# Side-chain swaps in a minibinder against galactosyldiacylglycerol synthase

The target is a bacterial galactosyldiacylglycerol synthase, or possibly a single domain of it. The binding site spans helices, strands and loops, and mixes many acidic side chains with exposed tyrosine, tryptophan and leucine.

Target sequence: MIALYDAASGAKVGRISEQQLAALLGWMEEESTEDREYYLTAEDCELMGEQGIDPTLIAVLREALKGREDMDLRYAQE

Starting minibinder, 83 residues: MSIRERLEEIERKREEIFDFAERNRLSKEAALFLFKRAMVLYSRYRRIARELADIAEADERLRSIRAKVRELFRLLFEAYKAN

The two are predicted to dock like this:
Amino acid sequence: MIALYDAASGAKVGRISEQQLAALLGWMEEESTEDREYYLTAEDCELMGEQGIDPTLIAVLREALKGREDMDLRYAQE
Amino acid sequence: MSIRERLEEIERKREEIFDFAERNRLSKEAALFLFKRAMVLYSRYRRIARELADIAEADERLRSIRAKVRELFRLLFEAYKAN
């Protein structure tokens, strides 16, 4: 399992599977995993849904956003 | 590559994408592709801002780049939804 954090607050905001993490990282097209921090927007969640990405993953991300327009996510393996 | 060079590259690429999107009717696929490229630019900006130990928030150039990249996200998202 992978823990998700709000990078600004340090708060744990969710948990996802390794398969779900792979889908998220593929979406982000991130060039480096060294910091394990990624920019997430509400637009990402909508676009991910339209592209058929796992709705459970998207629900976790929407909950982490809590109605904000964007946030920085961090992840760590448990 | 120096921090200055990295910022200049982000600014240049943002302008290229923004100008292209303003002057062309984007297909859904093109808008999505460019949106994800803009995400990479923001990720690069964020790393630079962290390297500067949050001084970036007081630096007008870094604030301007952040605002312009966010503007690009909105433009590309609207282009995607319109098609």
């Amino acid at each position: 399992m992978i823990a998700l954090y709000d990078a600004a607050s340090g708060a744990k905001v969710g948990r996802i599977s390794e398969q779900q993490l792979a889908a998220l990282l593929g979406w982000m097209e991130e060039e480096s995993t060294e910091d394990r921090e990624y920019y997430l927007t509400a637009e990402d969640c909508e676009l991910m849904g339209e592209q058929g990405i796992d709705p459970t993953l998207i629900a976790v991300l929407r909950e982490a956003l809590k109605g904000r327009e964007d946030m920085d996510l961090r992840y760590a393996q448990e | 590559m120096s921090i200055r060079e990295r910022l200049e590259e982000i600014e240049r690429k943002r302008e290229e994408i923004f100008d292209f999107a303003e002057r062309n009717r984007l297909s859904k696929e093109a808008a999505l592709f460019l949106f994800k490229r803009a995400m990479v630019l923001y990720s690069r900006y964020r790393r630079i801002a962290r390297e500067l130990a949050d001084i970036a928030e007081a630096d007008e150039r870094l604030r301007s780049i952040r605002a312009k990249v966010r503007e690009l996200f909105r433009l590309l998202f609207e282009a995607y939804k319109a098609n």

The binder meets the site with its second and third helices. All structures and outcomes here are computed rather than measured, so real binding may differ. Each variant is made from and compared with the reference, the best design up to that point.

## Tyrosine in place of Arg46

In the starting design, Arg46 of helix 2 forms a salt bridge with target Asp72, hydrogen-bonds to the backbone of target Glu37 and rests against target Tyr38. With tyrosine, predicted binding is weaker. No reliable complex emerges, plausibly because a neutral ring cannot replace the charge pair.

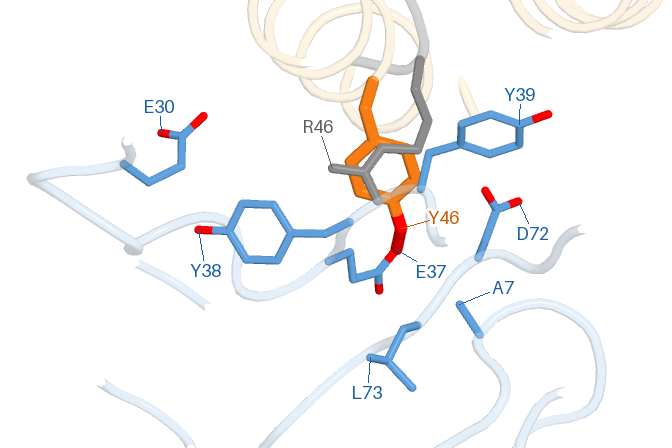
Tyrosine (orange) replaces Arg46 (gray), with target residues including Glu37, Tyr38 and Asp72 in blue. Here and below, any dashes link polar atoms that lie close in one sampled model; a bond that most other predictions lack is treated as absent in the text.

## Serine in place of Leu32

Leu32, on binder helix 2, lies against the target's Trp27 and Gln51. The calculation disfavors serine and leaves the binder's placement uncertain. A small polar side chain probably covers the tryptophan poorly.

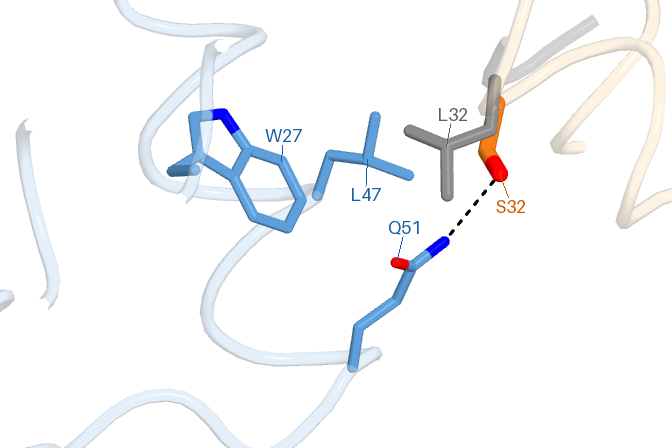
Serine in place of Leu32, beside target Trp27, Leu47 and Gln51.

## Arginine in place of Tyr42

The binder's Tyr42, in helix 2, contacts target Tyr39. Arginine is predicted to be harmless but no real gain, so the reference stands. It keeps that contact, hydrogen-bonds to the same residue's backbone and pairs with target Asp44. The cost of desolvating and ordering a flexible, charged side chain may offset these additions.

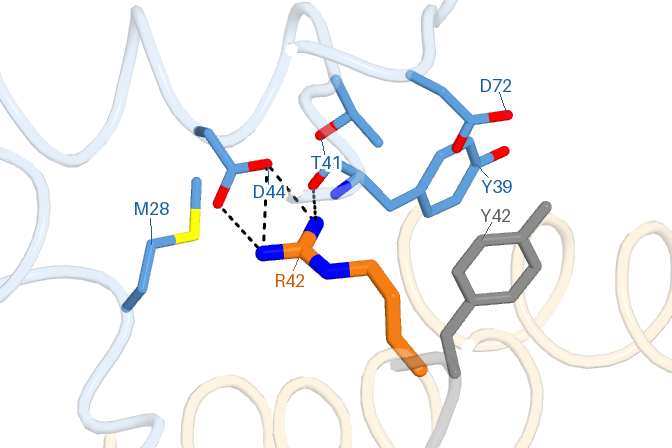
Arginine in place of Tyr42, with target Tyr39, Thr41 and Asp44.

## Glutamate in place of Arg70

From binder helix 3, Arg70 forms salt bridges with the target's Glu69 and Asp70. Reversing its charge weakens predicted binding. The modelled arrangement is unreliable, but repulsion between carboxylates is a likely cause.

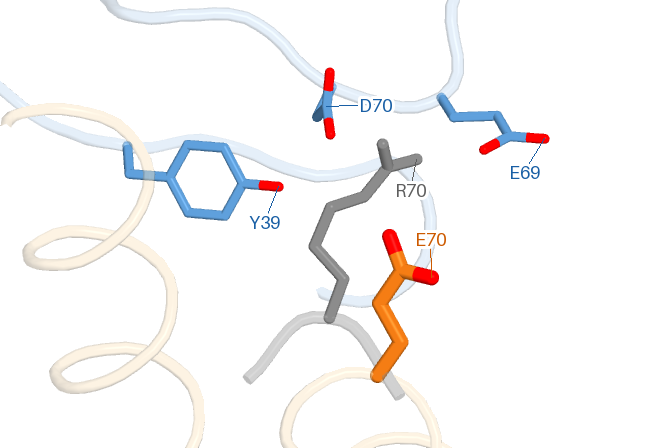
Glutamate in place of Arg70, near target Glu69 and Asp70.

## Isoleucine in place of Phe35

Phe35 of binder helix 2 sits against target Glu43 and Leu47. This swap is predicted to be harmful, and no well-defined binding mode results. Since isoleucine is also hydrophobic, the ring's reach and flat shape may be what matters.

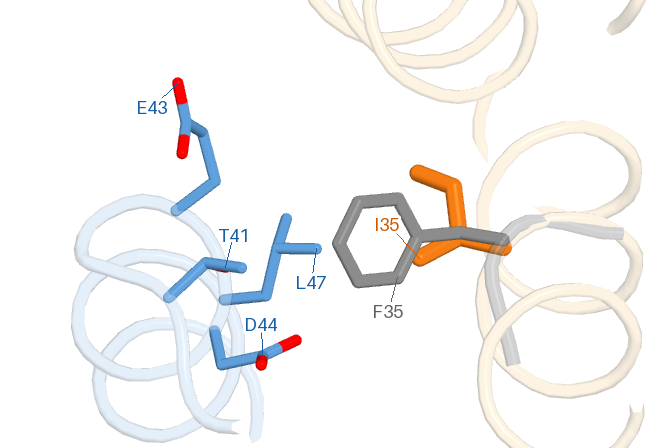
Isoleucine in place of Phe35, alongside target Glu43, Asp44 and Leu47.

## Leucine in place of Tyr80

Near the end of binder helix 3, Tyr80 leans on the target's Leu47 and Glu50 and hydrogen-bonds to its Glu50 and Gln51. Predicted binding is weaker with leucine. The binder cannot be placed with confidence, perhaps because leucine offers neither the broad ring nor the hydroxyl.

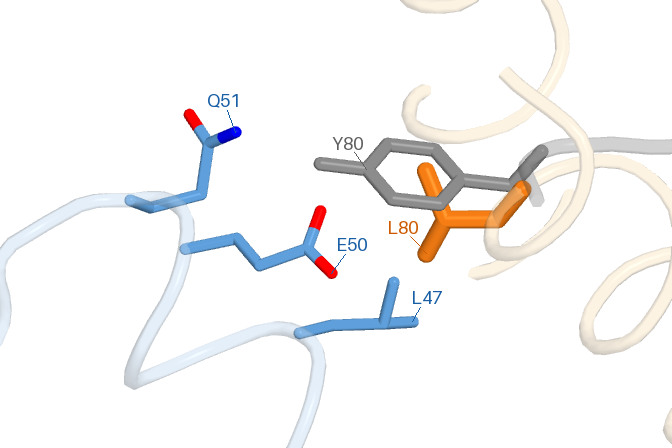
Leucine in place of Tyr80, overlaid on the reference pose with target Leu47, Glu50 and Gln51.

## Proline in place of Tyr80

This variant replaces the same tyrosine, the partner of target Leu47, Glu50 and Gln51. Proline is disfavored by the calculation, which finds no dependable complex. Beyond removing the ring and hydroxyl, proline may disturb the end of the helix.

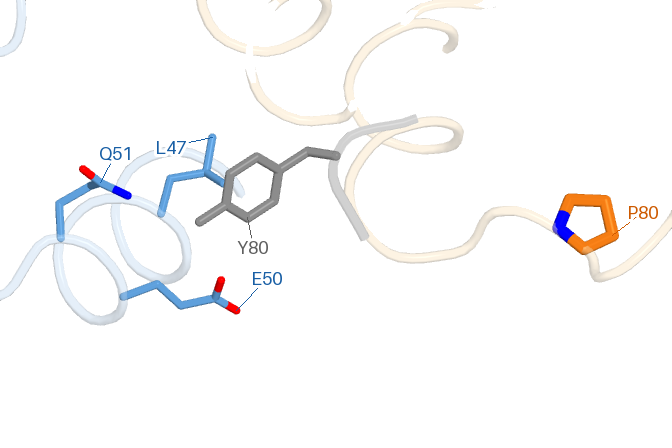
Proline in place of Tyr80, superimposed on the reference pose near target Leu47, Glu50 and Gln51.

## Aspartate in place of Phe77

Phe77, in binder helix 3, covers Glu43, Glu46 and Leu47 on a target helix. Aspartate makes predicted binding far weaker. Its contacts are uncertain, but it probably pays twice, giving up nonpolar packing and bringing a negative charge toward the glutamates.

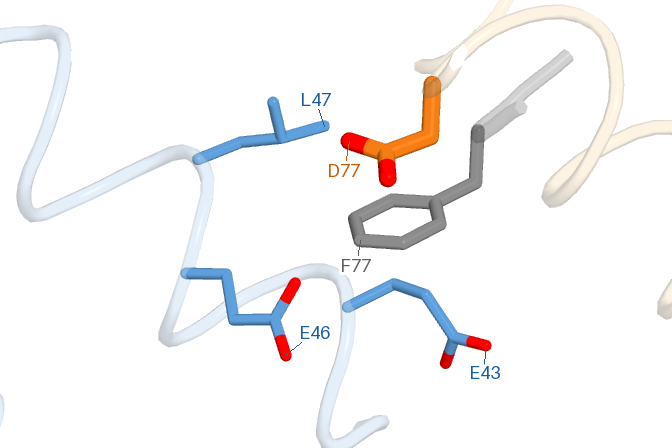
Aspartate in place of Phe77, with target Glu43, Glu46 and Leu47.

## Lysine in place of Met39

The binder's Met39, in helix 2, nestles against the target's Tyr39 and Asp44. Predicted binding is far stronger with lysine, and this variant becomes the reference.

Lysine still lies along target Asp44, now forming a salt bridge with it and a hydrogen bond to the backbone of target Tyr39. It seems to keep methionine's reach while adding a tip suited to these oxygens. Elsewhere, binder Arg47 gains a hydrogen bond to the target's Glu37 backbone, and binder Arg66 and Arg70 pair with target Glu69 and Glu43, respectively. Binder Arg70 lets go of target Asp70, and binder Tyr80 loses its hydrogen bond to target Glu50.

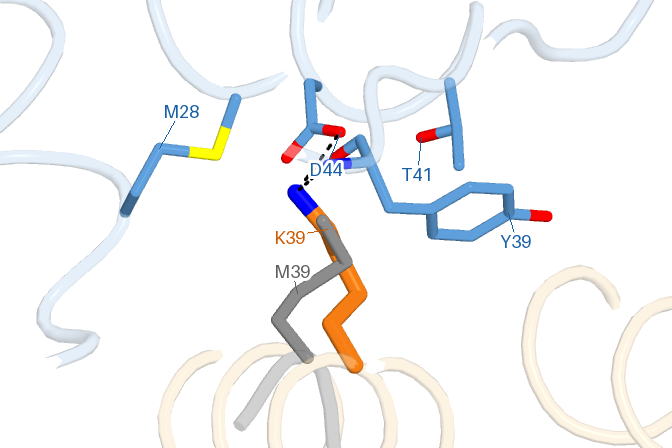
Lysine in place of Met39, among target Met28, Tyr39, Thr41 and Asp44.

## Histidine in place of Arg70

In the new reference, binder Arg70 pairs with target Glu43 and Glu69. Histidine is predicted to be harmful. It makes no lasting target contact, although binder Arg74 picks up target Glu43. Together with the glutamate variant, this suggests a need for a long, positive side chain.

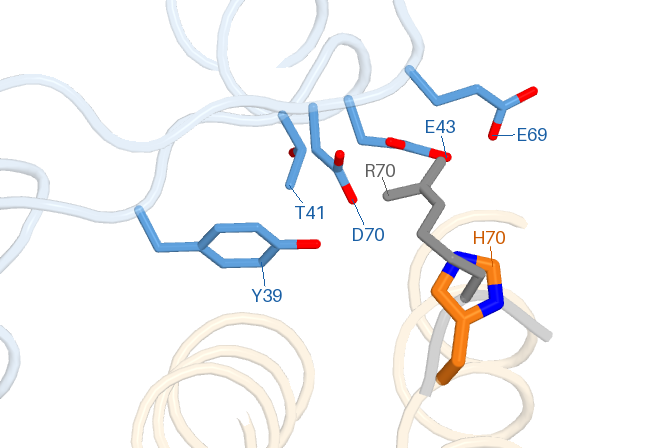
Histidine in place of Arg70, near target Glu43, Glu69 and Asp70.

## Glutamate in place of Arg47

Arg47, on binder helix 2, bridges to the target's Glu30 and Asp35 and hydrogen-bonds to its Glu37 backbone. The calculation disfavors glutamate here. The new side chain only grazes target Thr33, and binder Ser43 loses its hydrogen bond to target Glu30. An acid is presumably a poor partner for this acidic stretch.

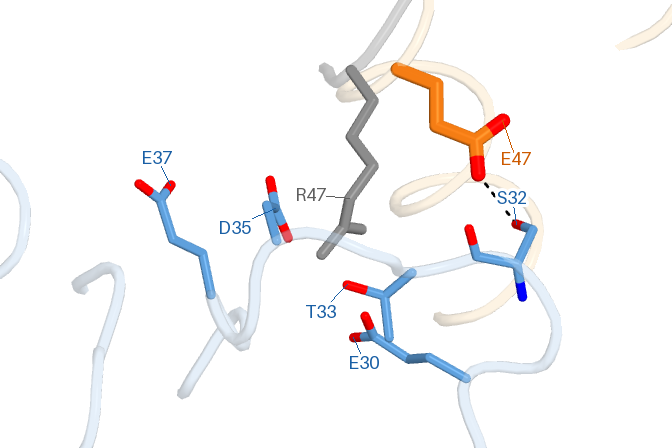
Glutamate in place of Arg47, with target Glu30, Thr33, Asp35 and Glu37.

## Isoleucine in place of Tyr80

Binder Tyr80 now rests on the target's Leu47 and Glu50 and hydrogen-bonds to its Gln51. Isoleucine weakens predicted binding and retains only the Leu47 contact. As with leucine and proline, a nonpolar side chain appears insufficient where tyrosine serves both nonpolar and polar neighbors.

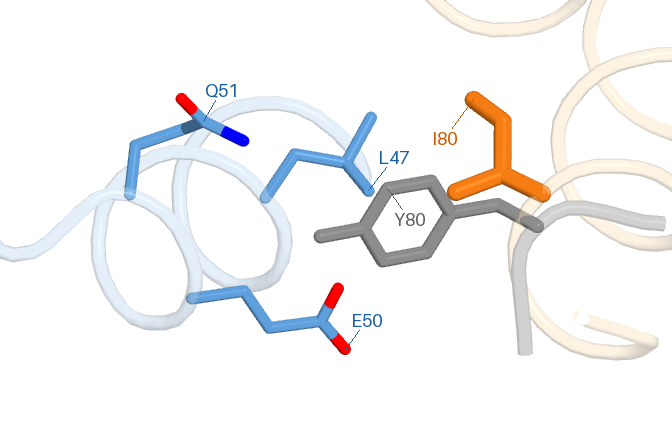
Isoleucine in place of Tyr80, beside target Leu47, Glu50 and Gln51.

## Methionine in place of Arg47

This swap puts a neutral chain where binder Arg47 engages target Glu30, Asp35 and Glu37. Predicted binding is much weaker. Methionine finds no stable partner on the target, again pointing to the value of arginine's charge and hydrogen bonding. The contacts do not explain why it costs more than glutamate.

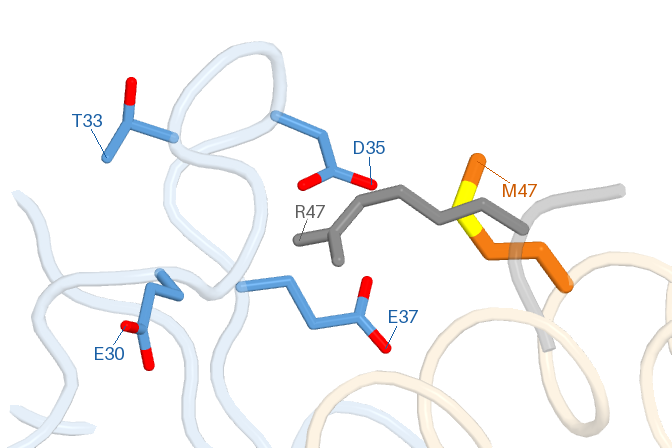
Methionine in place of Arg47, near target Glu30, Thr33, Asp35 and Glu37.

## Asparagine in place of Lys39

Binder Lys39 holds the target's Asp44 side chain and Tyr39 backbone. Asparagine is strongly disfavored by the calculation, and merely brushes those residues. Methionine has length and asparagine has polarity, but lysine's advantage probably comes from combining length with positive charge.

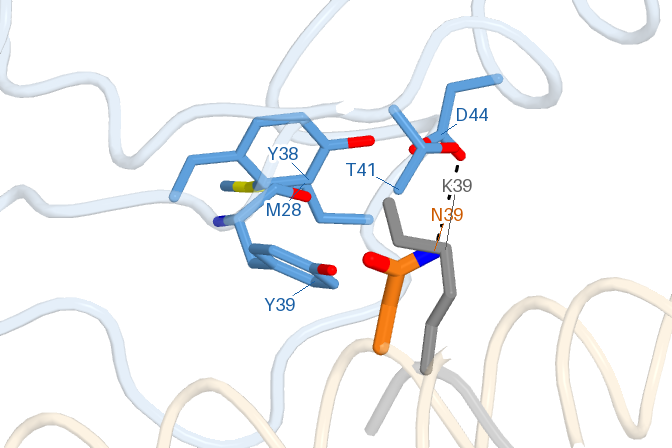
Asparagine in place of Lys39, with target Tyr39, Thr41 and Asp44.

## Lysine in place of Arg50

Arg50 of binder helix 2 forms salt bridges with target Glu37 and Asp72. The swap is predicted to be very harmful. Lysine keeps Glu37 but loses Asp72, and the bridge from binder Arg66 to target Glu69 also disappears. Arginine's broad guanidinium group may span the acids in a way that lysine's amine cannot.

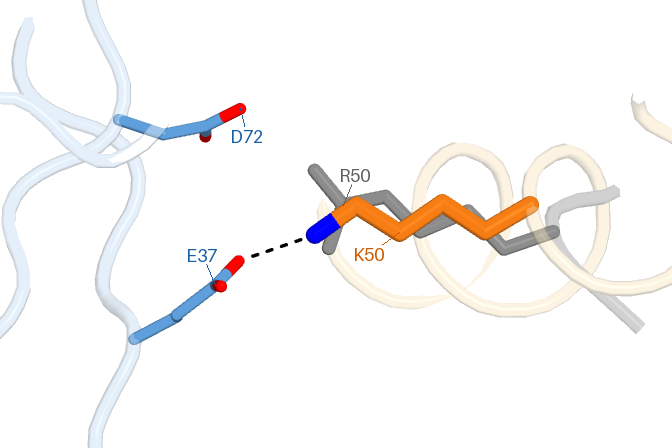
Lysine in place of Arg50, beside target Glu37 and Asp72.

## Histidine in place of Tyr42

Binder Tyr42 still sits against target Tyr39. Histidine is predicted to be helpful, and it joins Lys39 in the reference. It touches the same tyrosine and nothing shifts elsewhere, so the contacts leave the gain unexplained. A compact polar ring may simply fit better here than tyrosine or arginine.

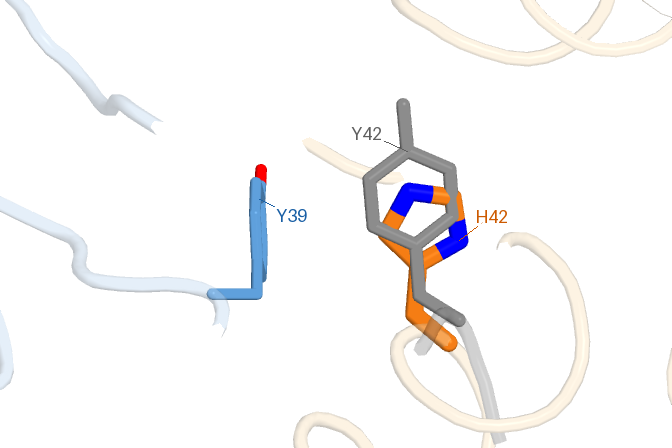
Histidine in place of Tyr42, next to target Tyr39.

## Alanine in place of Arg74

Arg74, in binder helix 3, pairs with target Glu69. With alanine, predicted binding is far weaker. The short side chain has no persistent target contact, and binder Lys39 and Arg46 stop packing against target Tyr39, while other helix 2 residues gain contacts with target Trp27 and Glu31. The lost salt bridge may help set how the whole binder sits.

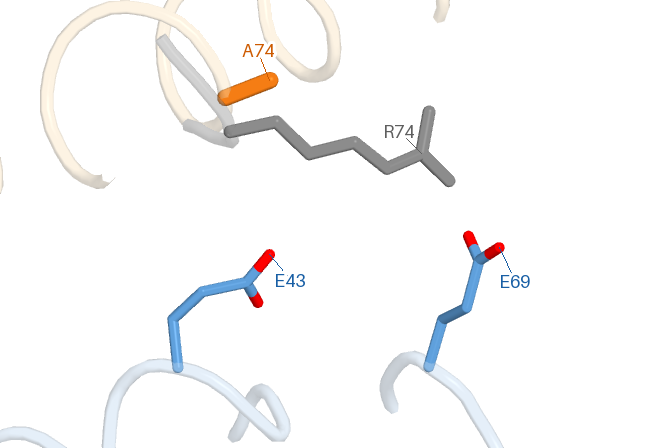
Alanine in place of Arg74, with target Glu43 and Glu69.

## The design with Lys39 and His42

The best design carries lysine in place of Met39 and histidine in place of Tyr42. Its predicted binding is far stronger than the starting design's, and its interface is modelled with confidence.

Final sequence: MSIRERLEEIERKREEIFDFAERNRLSKEAALFLFKRAKVLHSRYRRIARELADIAEADERLRSIRAKVRELFRLLFEAYKAN

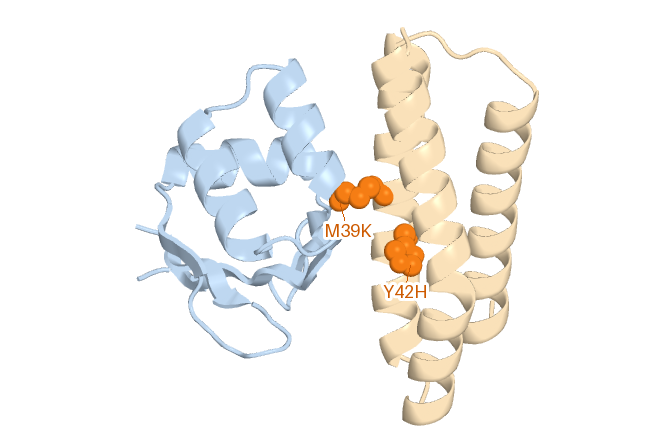
The final complex, with the target pale blue, the binder pale orange, and binder Lys39 and His42 as orange spheres.

## What the predictions favor

Against this acidic site, the predictions favor long, positive side chains in particular places. On binder helix 2, these are Lys39 for the target's Asp44 and Tyr39 backbone, Arg46 for its Asp72, Arg47 for its Glu30, and Arg50 for its Glu37 and Asp72. On helix 3, binder Arg70 and Arg74 converge on target Glu69. Charge alone seems insufficient: lysine does not substitute for binder Arg50, and at binder position 42 histidine helps, whereas arginine, tried before Lys39 was present, changes little.

The predictions also favor keeping the binder's aromatic Phe35, Phe77 and Tyr80 around target Leu47, with Tyr80 hydrogen-bonding to target Gln51 and binder Leu32 packed nearby. They argue against placing acids opposite the target's carboxylates, shortening or neutralizing the basic side chains above, trading the aromatic rings for aliphatic groups, or putting small polar residues at the nonpolar contacts.